The target is a CBM2 domain-containing protein, possibly just one domain of it: MARRLRGHRHRHHPRPLDSWRVGFTFPDGQRVTHMWDATYGQDGTRVTATAADYNKSVAAGGKLAFGFLGSWDGTNHPPSGLTLNGRACAPV

The starting nanobody, numbered sequentially along its chain, is: DVQLQASGGGSVQAGGSLRLSCVASQNLSRFLSLGWYRQVPGSQRERVALIVNSFLFYAGSVEGRFTISRDNAKNSIYLQMNNLKPEDSAVYYCRAQGDTPYWGQGTQVTVSS

In silico complex, binder last:
């Protein structure tokens, strides 16, 4: 099973956040096998990354970050459909 | 159950060096990621350095100055901190994560100007 390390970083421009949840879609059947600085959930192709207790507050204009390992078989196109707290945001 | 014991903190003048150590109660091979985080009072805990498999990651503010390493025979994770700055003052926590994260108790680093 092939594995690749991924860093994930968002810039949030509007109001400060009390907590965050990032969502994204894996197009090629990839699965998260390990995540740090967030807790993952995965339902089919849809992944969520929910803030840890120590990084959930984000100042206006601040950044949030987490990383993960994923597994795939065959193709490994980048994730799409990026959301922050349910709102669509720019691709990574 | 996993226990992590951090040590090596202390007071040092700016420009100085310290080496932090963290001893795990189990083999490090059980964990997918190993790292050091730090926290300043009133702020959130932040990642400083991380080992994931063979990859190393550093916060931008410490890159080139800090080096994370491990010694599997001693079940130990290290952070060599060189050219320390007052903004590096914090409690440093080691972390080991397989399915769930485990944290050390922290060791205080204080850098005076």
């Amino acid at each position: 099973m092939a594995r690749r390390l991924r860093g994930h970083r968002h810039r949030h421009h509007p109001r400060p956040l009390d907590s965050w949840r990032v969502g994204f879609t894996f197009p090629d059947g990839q699965r998260v096998t390990h995540m740090w600085d967030a807790t993952y959930g995965q339902d089919g192709t849809r992944v969520t990354a929910t803030a840890a207790d120590y990084n959930k507050s984000v100042a206006a204009g601040g950044k949030l970050a987490f990383g993960f390992l994923g597994s795939w078989d065959g193709t490994n196109h980048p994730p799409s459909g990026l959301t922050l707290n349910g709102r669509a945001c720019a691709p990574v | 159950d996993v226990q992590l014991q951090a040590s090596g903190g202390g007071s040092v003048q700016a420009g100085g060096s310290l080496r932090l150590s963290c001893v795990a109660s189990q083999n490090l091979s059980r964990f997918l990621s190993l790292g050091w985080y730090r926290q300043v009072p009133g702020s959130q805990r932040e990642r400083v350095a991380l080992i994931v498999n063979s990859f190393l990651f550093y916060a931008g503010s410490v890159e080139g100055r800090f080096t994370i390493s491990r010694d599997n025979a001693k079940n130990s994770i290290y952070l060599q901190m060189n050219n320390l700055k007052p903004e590096d003052s914090a409690v440093y926590y080691c972390r080991a994560q397989g399915d769930t994260p485990y944290w050390g108790q922290g060791t205080q680093v204080t850098v005076s100007s």

Every structure and binding effect here is a computed estimate, still to be confirmed by experiment.

## Design 1: N53W/Q97S

The N53W/Q97S variant shows greatly reduced predicted binding to the target. In the starting binder, Asn53 of CDR2 only grazes the target's Leu69, while Gln97 of CDR3 rests against target His34 and hydrogen-bonds to the backbone of target Met35. The variant cannot be placed reliably on the target. Tryptophan may be too bulky, or serine too short to keep that bond, but we cannot separate the two. The starting binder remains our parent.

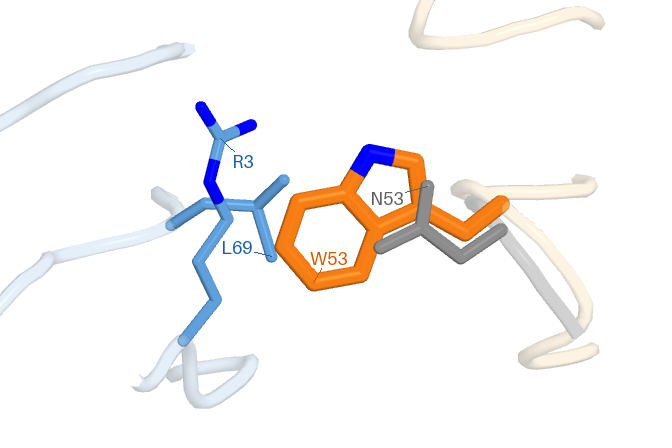
N53W is overlaid on the parent's pose near target Arg3 and Leu69, with the old side chain gray, the new one orange and target residues blue. The close-ups each come from a single predicted structure, whose polar contacts are dashed; the description keeps to bonds found in a majority of the models.

## Design 2: L32R

Next comes L32R, which is predicted to make the nanobody bind the target better. Leu32, in CDR1, lies against the target's His34. Arginine keeps that contact and adds a hydrogen bond to the backbone of target Thr33. The likely advantage is a long side chain that can both lie along a ring and donate a hydrogen bond, which leucine's cannot. This design becomes the parent.

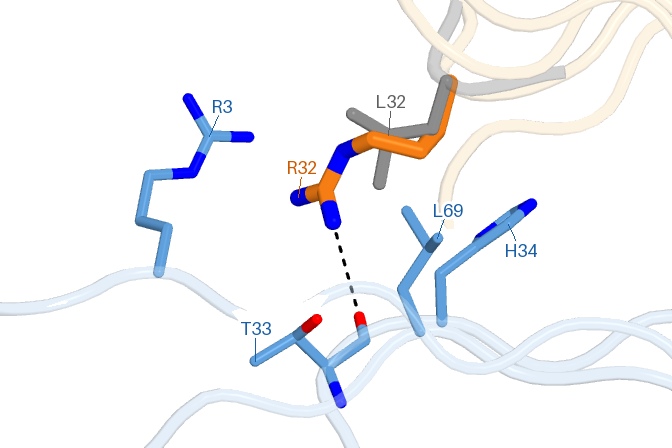
L32R is shown with target Arg3, Thr33, His34 and Leu69.

## Design 3: S33Y

It would seem from the prediction that S33Y leaves affinity for the target far lower. The binder's Ser33, also in CDR1, nestles against target His34 and hydrogen-bonds to it. With tyrosine, no dependable binding mode emerges. Perhaps this parent cannot readily accommodate a rigid ring in place of a small hydroxyl-bearing side chain. We keep serine.

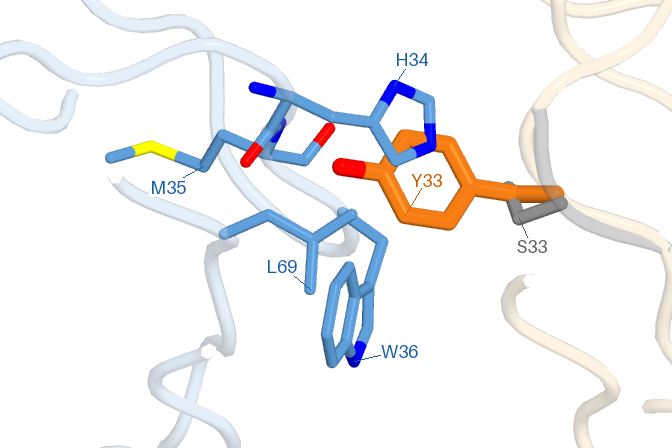
S33Y is overlaid on the parent's pose beside target His34, Met35, Trp36 and Leu69.

## Design 4: N53F

Provided N53F is present, the binder's hold on the target is expected to loosen sharply. Asn53 only brushes the target's Leu69, so a hydrophobic ring might look like a natural partner for that leucine. Yet the variant's position on the target becomes uncertain, and the slight original contact does little to explain why. The parent stays.

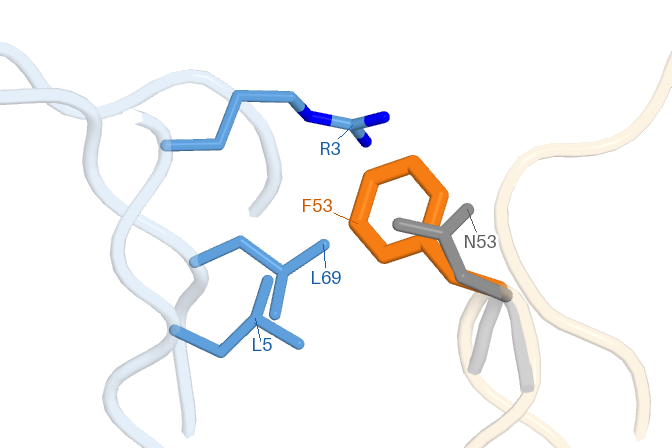
N53F is superimposed on the parent's pose near target Arg3, Leu5 and Leu69.

## Design 5: R32Y

The R32Y variant shows reduced binding in the prediction. Tyrosine still lies against target His34, but arginine's bond to the target's Thr33 backbone is gone. Elsewhere, binder Ser33 loses both its hydrogen bond and its packing with His34, and binder Gln44 parts from target Tyr54, although binder Phe55 now meets target Leu69. Contact with the histidine is apparently only part of what position 32 contributes, and we keep arginine.

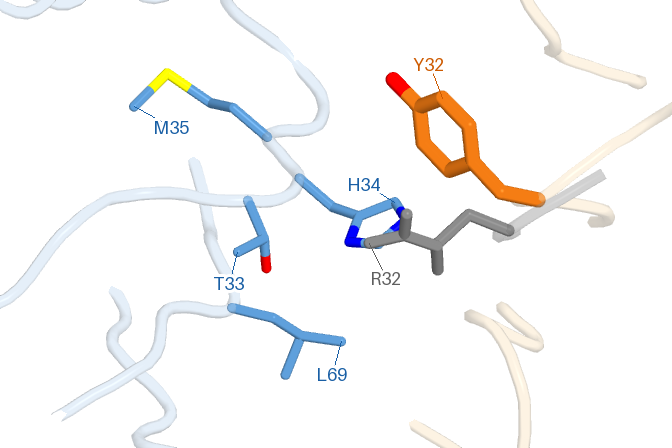
R32Y is shown among target Thr33, His34, Met35 and Leu69.

## Design 6: S33N

Now take S33N, which is computed to make the nanobody bind the target much worse. Asparagine could in principle replace serine's hydrogen bond to target His34, but the variant finds no convincing placement. Polarity alone seems insufficient here, possibly because an amide needs more room and a different geometry than a hydroxyl. Ser33 stays.

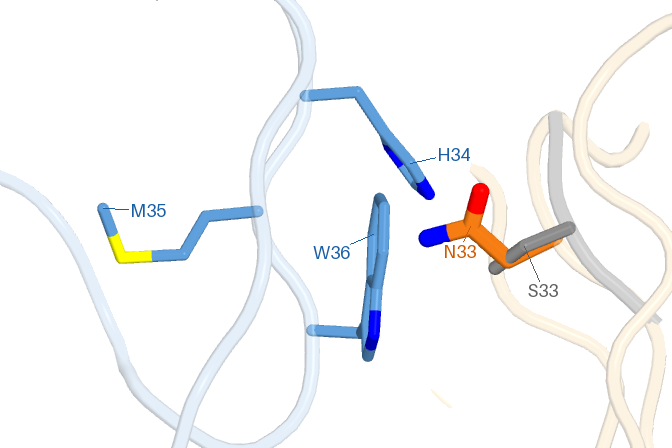
S33N is laid over the parent's pose next to target His34, Met35 and Trp36.

## Design 7: F55Y

It would seem that F55Y leaves predicted affinity about where it was. In this parent, Phe55 of CDR2 has no consistent contact with the target, whereas tyrosine settles against the target's Arg6 and Leu69. An aromatic ring suits both a leucine and the flat end of an arginine, but added contact need not mean added strength. The parent is unchanged.

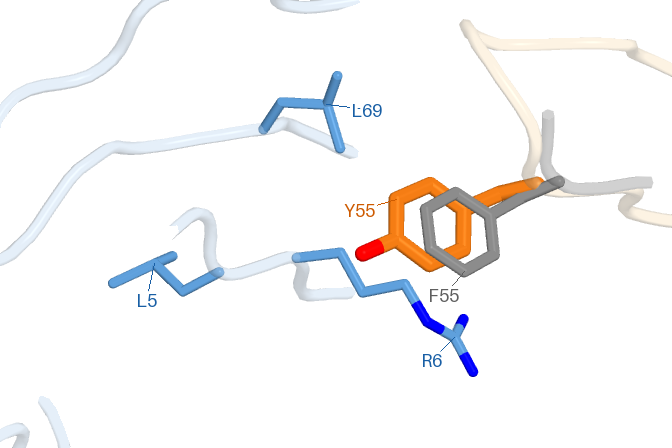
F55Y is shown with target Leu5, Arg6 and Leu69.

## Design 8: Q97R

With Q97R in place, the binder's modelled hold on the target loosens greatly. Gln97 in CDR3 touches target His34 and bonds to the target's Met35 backbone, while the arginine variant yields no trustworthy complex. A longer, positively charged side chain may fit poorly where the neutral amide sits. We retain glutamine.

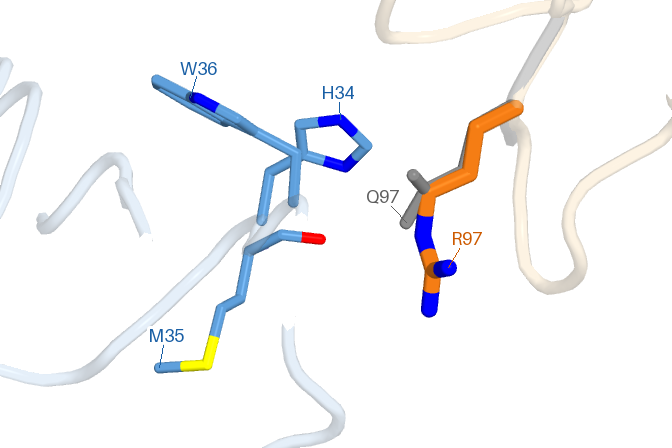
Q97R is overlaid on the parent's pose by target His34, Met35 and Trp36.

## Design 9: L50F

The L50F variant shows a steep fall in predicted binding. Leu50, in CDR2, sits against the target's Trp36. Phenylalanine is also hydrophobic, but with it the binder has no well-defined position on the target. The space beside the tryptophan may suit a branched aliphatic group better than a larger, flat ring. Leucine stays.

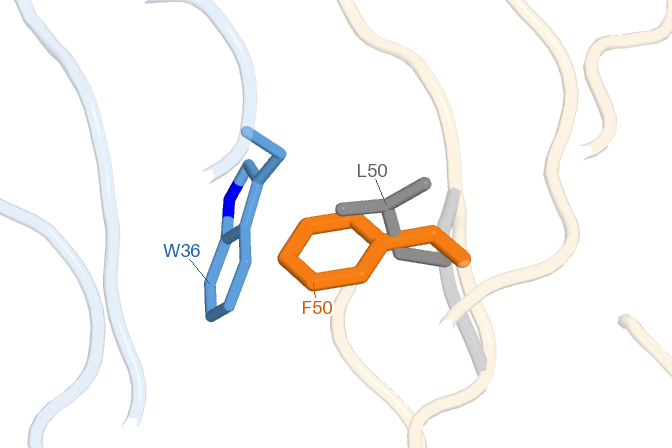
L50F is superimposed on the parent's pose beside target Trp36.

## Design 10: N53R

As for N53R, the nanobody is predicted to bind the target about as well as before. Arginine turns asparagine's glancing touch on target Leu69 into a fuller contact, but it also brings a positive charge close to the target's Arg4. Better packing and charge repulsion may roughly cancel. We keep the parent.

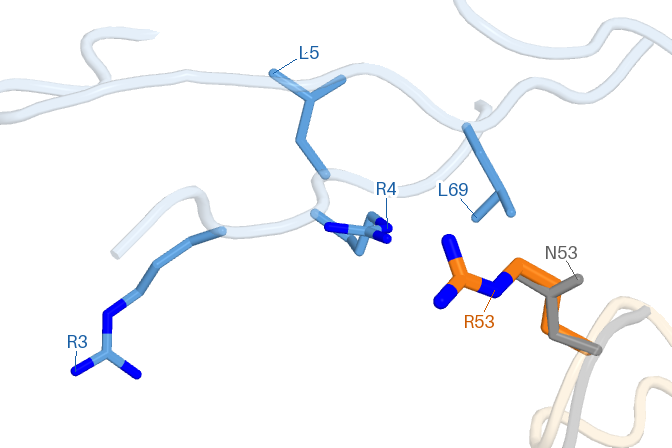
N53R is shown near target Arg3, Arg4, Leu5 and Leu69.

## Design 11: S33M

It would seem that S33M leaves computed affinity for the target higher. Methionine gives up serine's hydrogen bond but lies along the target's His34, Met35 and Trp36. Its flexible, nonpolar chain plausibly follows this strand better than the tyrosine or asparagine we tried.

The rest of the interface adjusts too. The binder's framework Tyr37 gains a hydrogen bond to target Tyr54, and its Val52 and Phe55 reach target His34 and Leu69, respectively. Binder Gln97 loses its contacts with His34 and the Met35 backbone, so those appear dispensable in this setting. The new parent carries L32R/S33M.

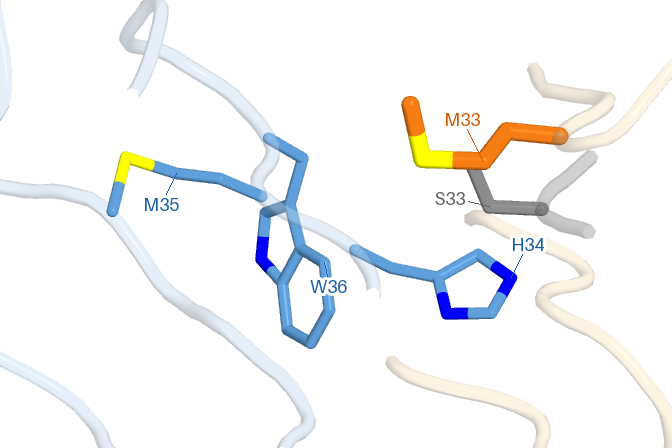
S33M is shown alongside target His34, Met35 and Trp36.

## Design 12: N53L

Provided N53L is present in this parent, the binder's hold is predicted to weaken severely. Asn53 now skims both His34 and Leu69 of the target. Leucine is similar in size and nonpolar, yet the variant cannot be positioned with any confidence. Such light contacts do not account for so large a loss, and the parent stands.

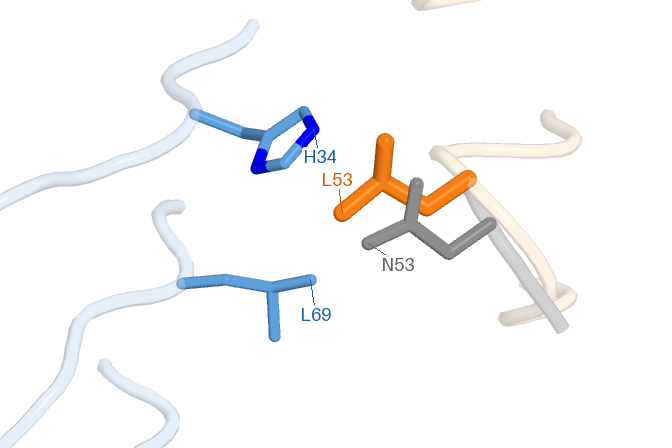
N53L is laid over the parent's pose near target His34 and Leu69.

## Design 13: L50Q

The L50Q variant shows much weaker computed binding. It puts a polar amide where leucine meets the target's Trp36, and no reliable complex results. Together with L50F, this suggests that binder position 50 depends on both hydrophobicity and shape. We again keep leucine.

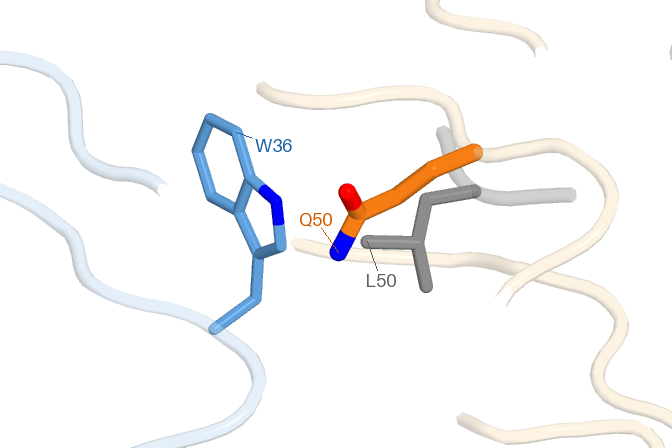
L50Q is shown beside target Trp36.

## Design 14: F55I/F57Y

The pair F55I/F57Y is predicted to make the nanobody bind the target worse. Both edits are in CDR2. Phe55 rests on target Leu69, whereas isoleucine leaves it and only grazes target Arg4. Tyr57 keeps phenylalanine's contact with target Trp36 and adds one with target Arg6. Farther off, binder Gln44 loses its bond to the target's Lys56 backbone and its packing against target Ser57. Losing the ring at 55 may matter, but neither edit is isolated, and neither is carried forward.

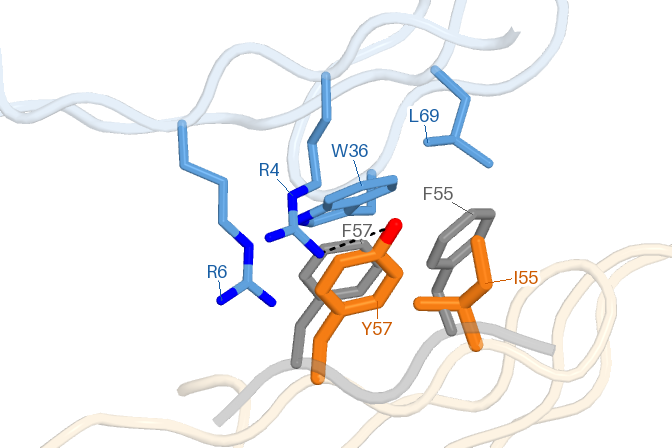
F55I/F57Y is shown with target Arg4, Arg6, Trp36 and Leu69.

## Design 15: N53L/F55Y

It would seem that N53L/F55Y leaves predicted affinity higher. Leu53 lies firmly against target His34, which asparagine only skimmed, and Tyr55 keeps phenylalanine's contact with target Leu69.

Recall that N53L alone is strongly unfavorable in this same parent, and F55Y alone is about neutral in an earlier one. Tyrosine may help the loop sit so that leucine can meet the histidine's ring, though the contacts do not show how. We carry both edits into the new parent.

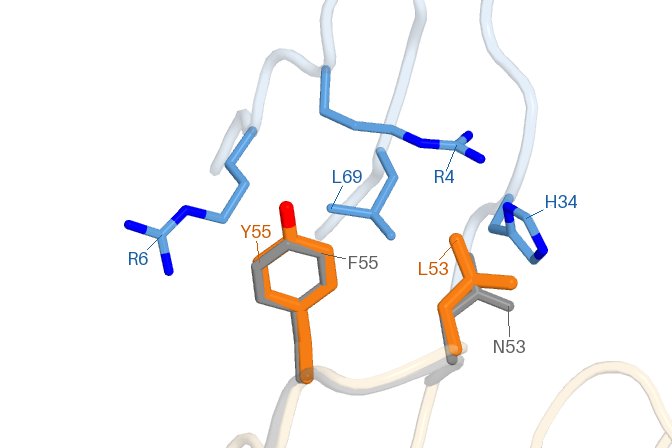
N53L/F55Y is shown among target Arg4, Arg6, His34 and Leu69.

## Design 16: M33Y

With M33Y present, the binder's hold on the target is expected to loosen. Tyrosine keeps methionine's contacts with target His34 and Met35 and adds a hydrogen bond to the Met35 backbone. However, it no longer reaches target Trp36, and binder Arg32 comes away from His34. Unlike in design 3, the ring is accommodated, but the new bond apparently does not repay the lost packing. Methionine stays.

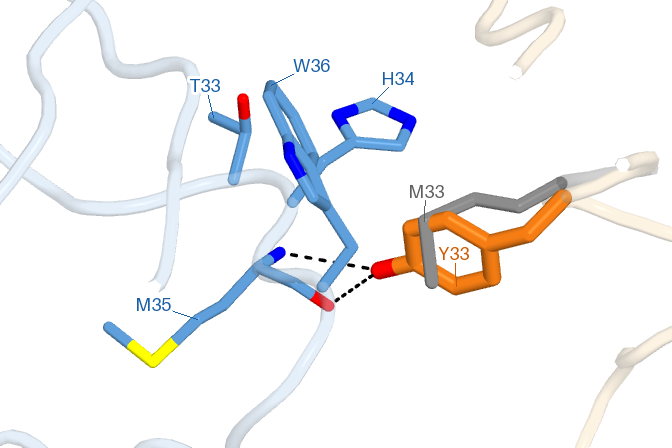
M33Y is shown with target Thr33, His34, Met35 and Trp36.

## What this target wants

The best design overall is design 15, with L32R/S33M/N53L/F55Y. It is predicted to bind far better than the starting nanobody, and its modelled interface is moderately confident.

Its sequence is: DVQLQASGGGSVQAGGSLRLSCVASQNLSRFRMLGWYRQVPGSQRERVALIVLSYLFYAGSVEGRFTISRDNAKNSIYLQMNNLKPEDSAVYYCRAQGDTPYWGQGTQVTVSS

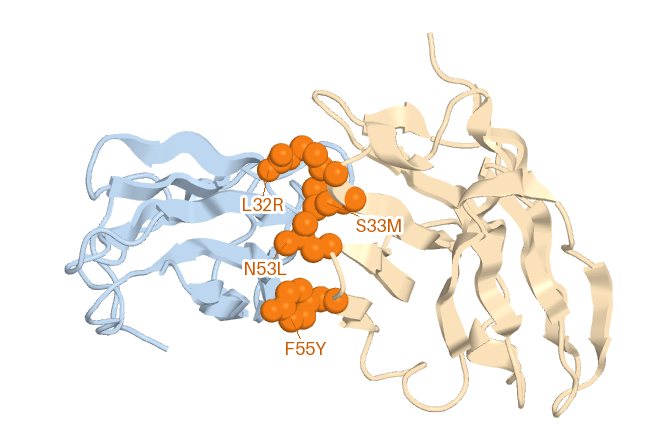
The whole final complex has the target in pale blue and the binder in pale orange, with side chains that differ from the start as orange spheres.

The predictions favor broad, mostly nonpolar coverage of the target strand from Thr33 to Trp36, together with nearby Leu69. In the binder's CDR1, that means arginine at 32 to reach the target backbone and flexible methionine at 33 to follow the strand. In CDR2, they favor leucine at 50 against target Trp36, and Leu53 against target His34 when paired with Tyr55 on target Leu69. The binder's Val52 and Phe57 complete the cover of Trp36.

The binder's framework holds the target's loops, although no edit tests these positions. Its Arg47 forms a salt bridge with target Asp37, and its Tyr37 hydrogen-bonds to target Asp37 and Tyr54. Binder Gln44 bonds to the backbone of target Lys56 and Ser57, while binder Arg45 and Trp103 flank target Tyr54.

In the binder, the predictions disfavor tyrosine at 32, tyrosine or asparagine at 33, phenylalanine or glutamine at 50, and arginine at 97. At 53, they disfavor phenylalanine, and leucine without Tyr55. Overall, they favor side chains that fit alongside their neighbors over those that simply add bulk or a hydrogen bond.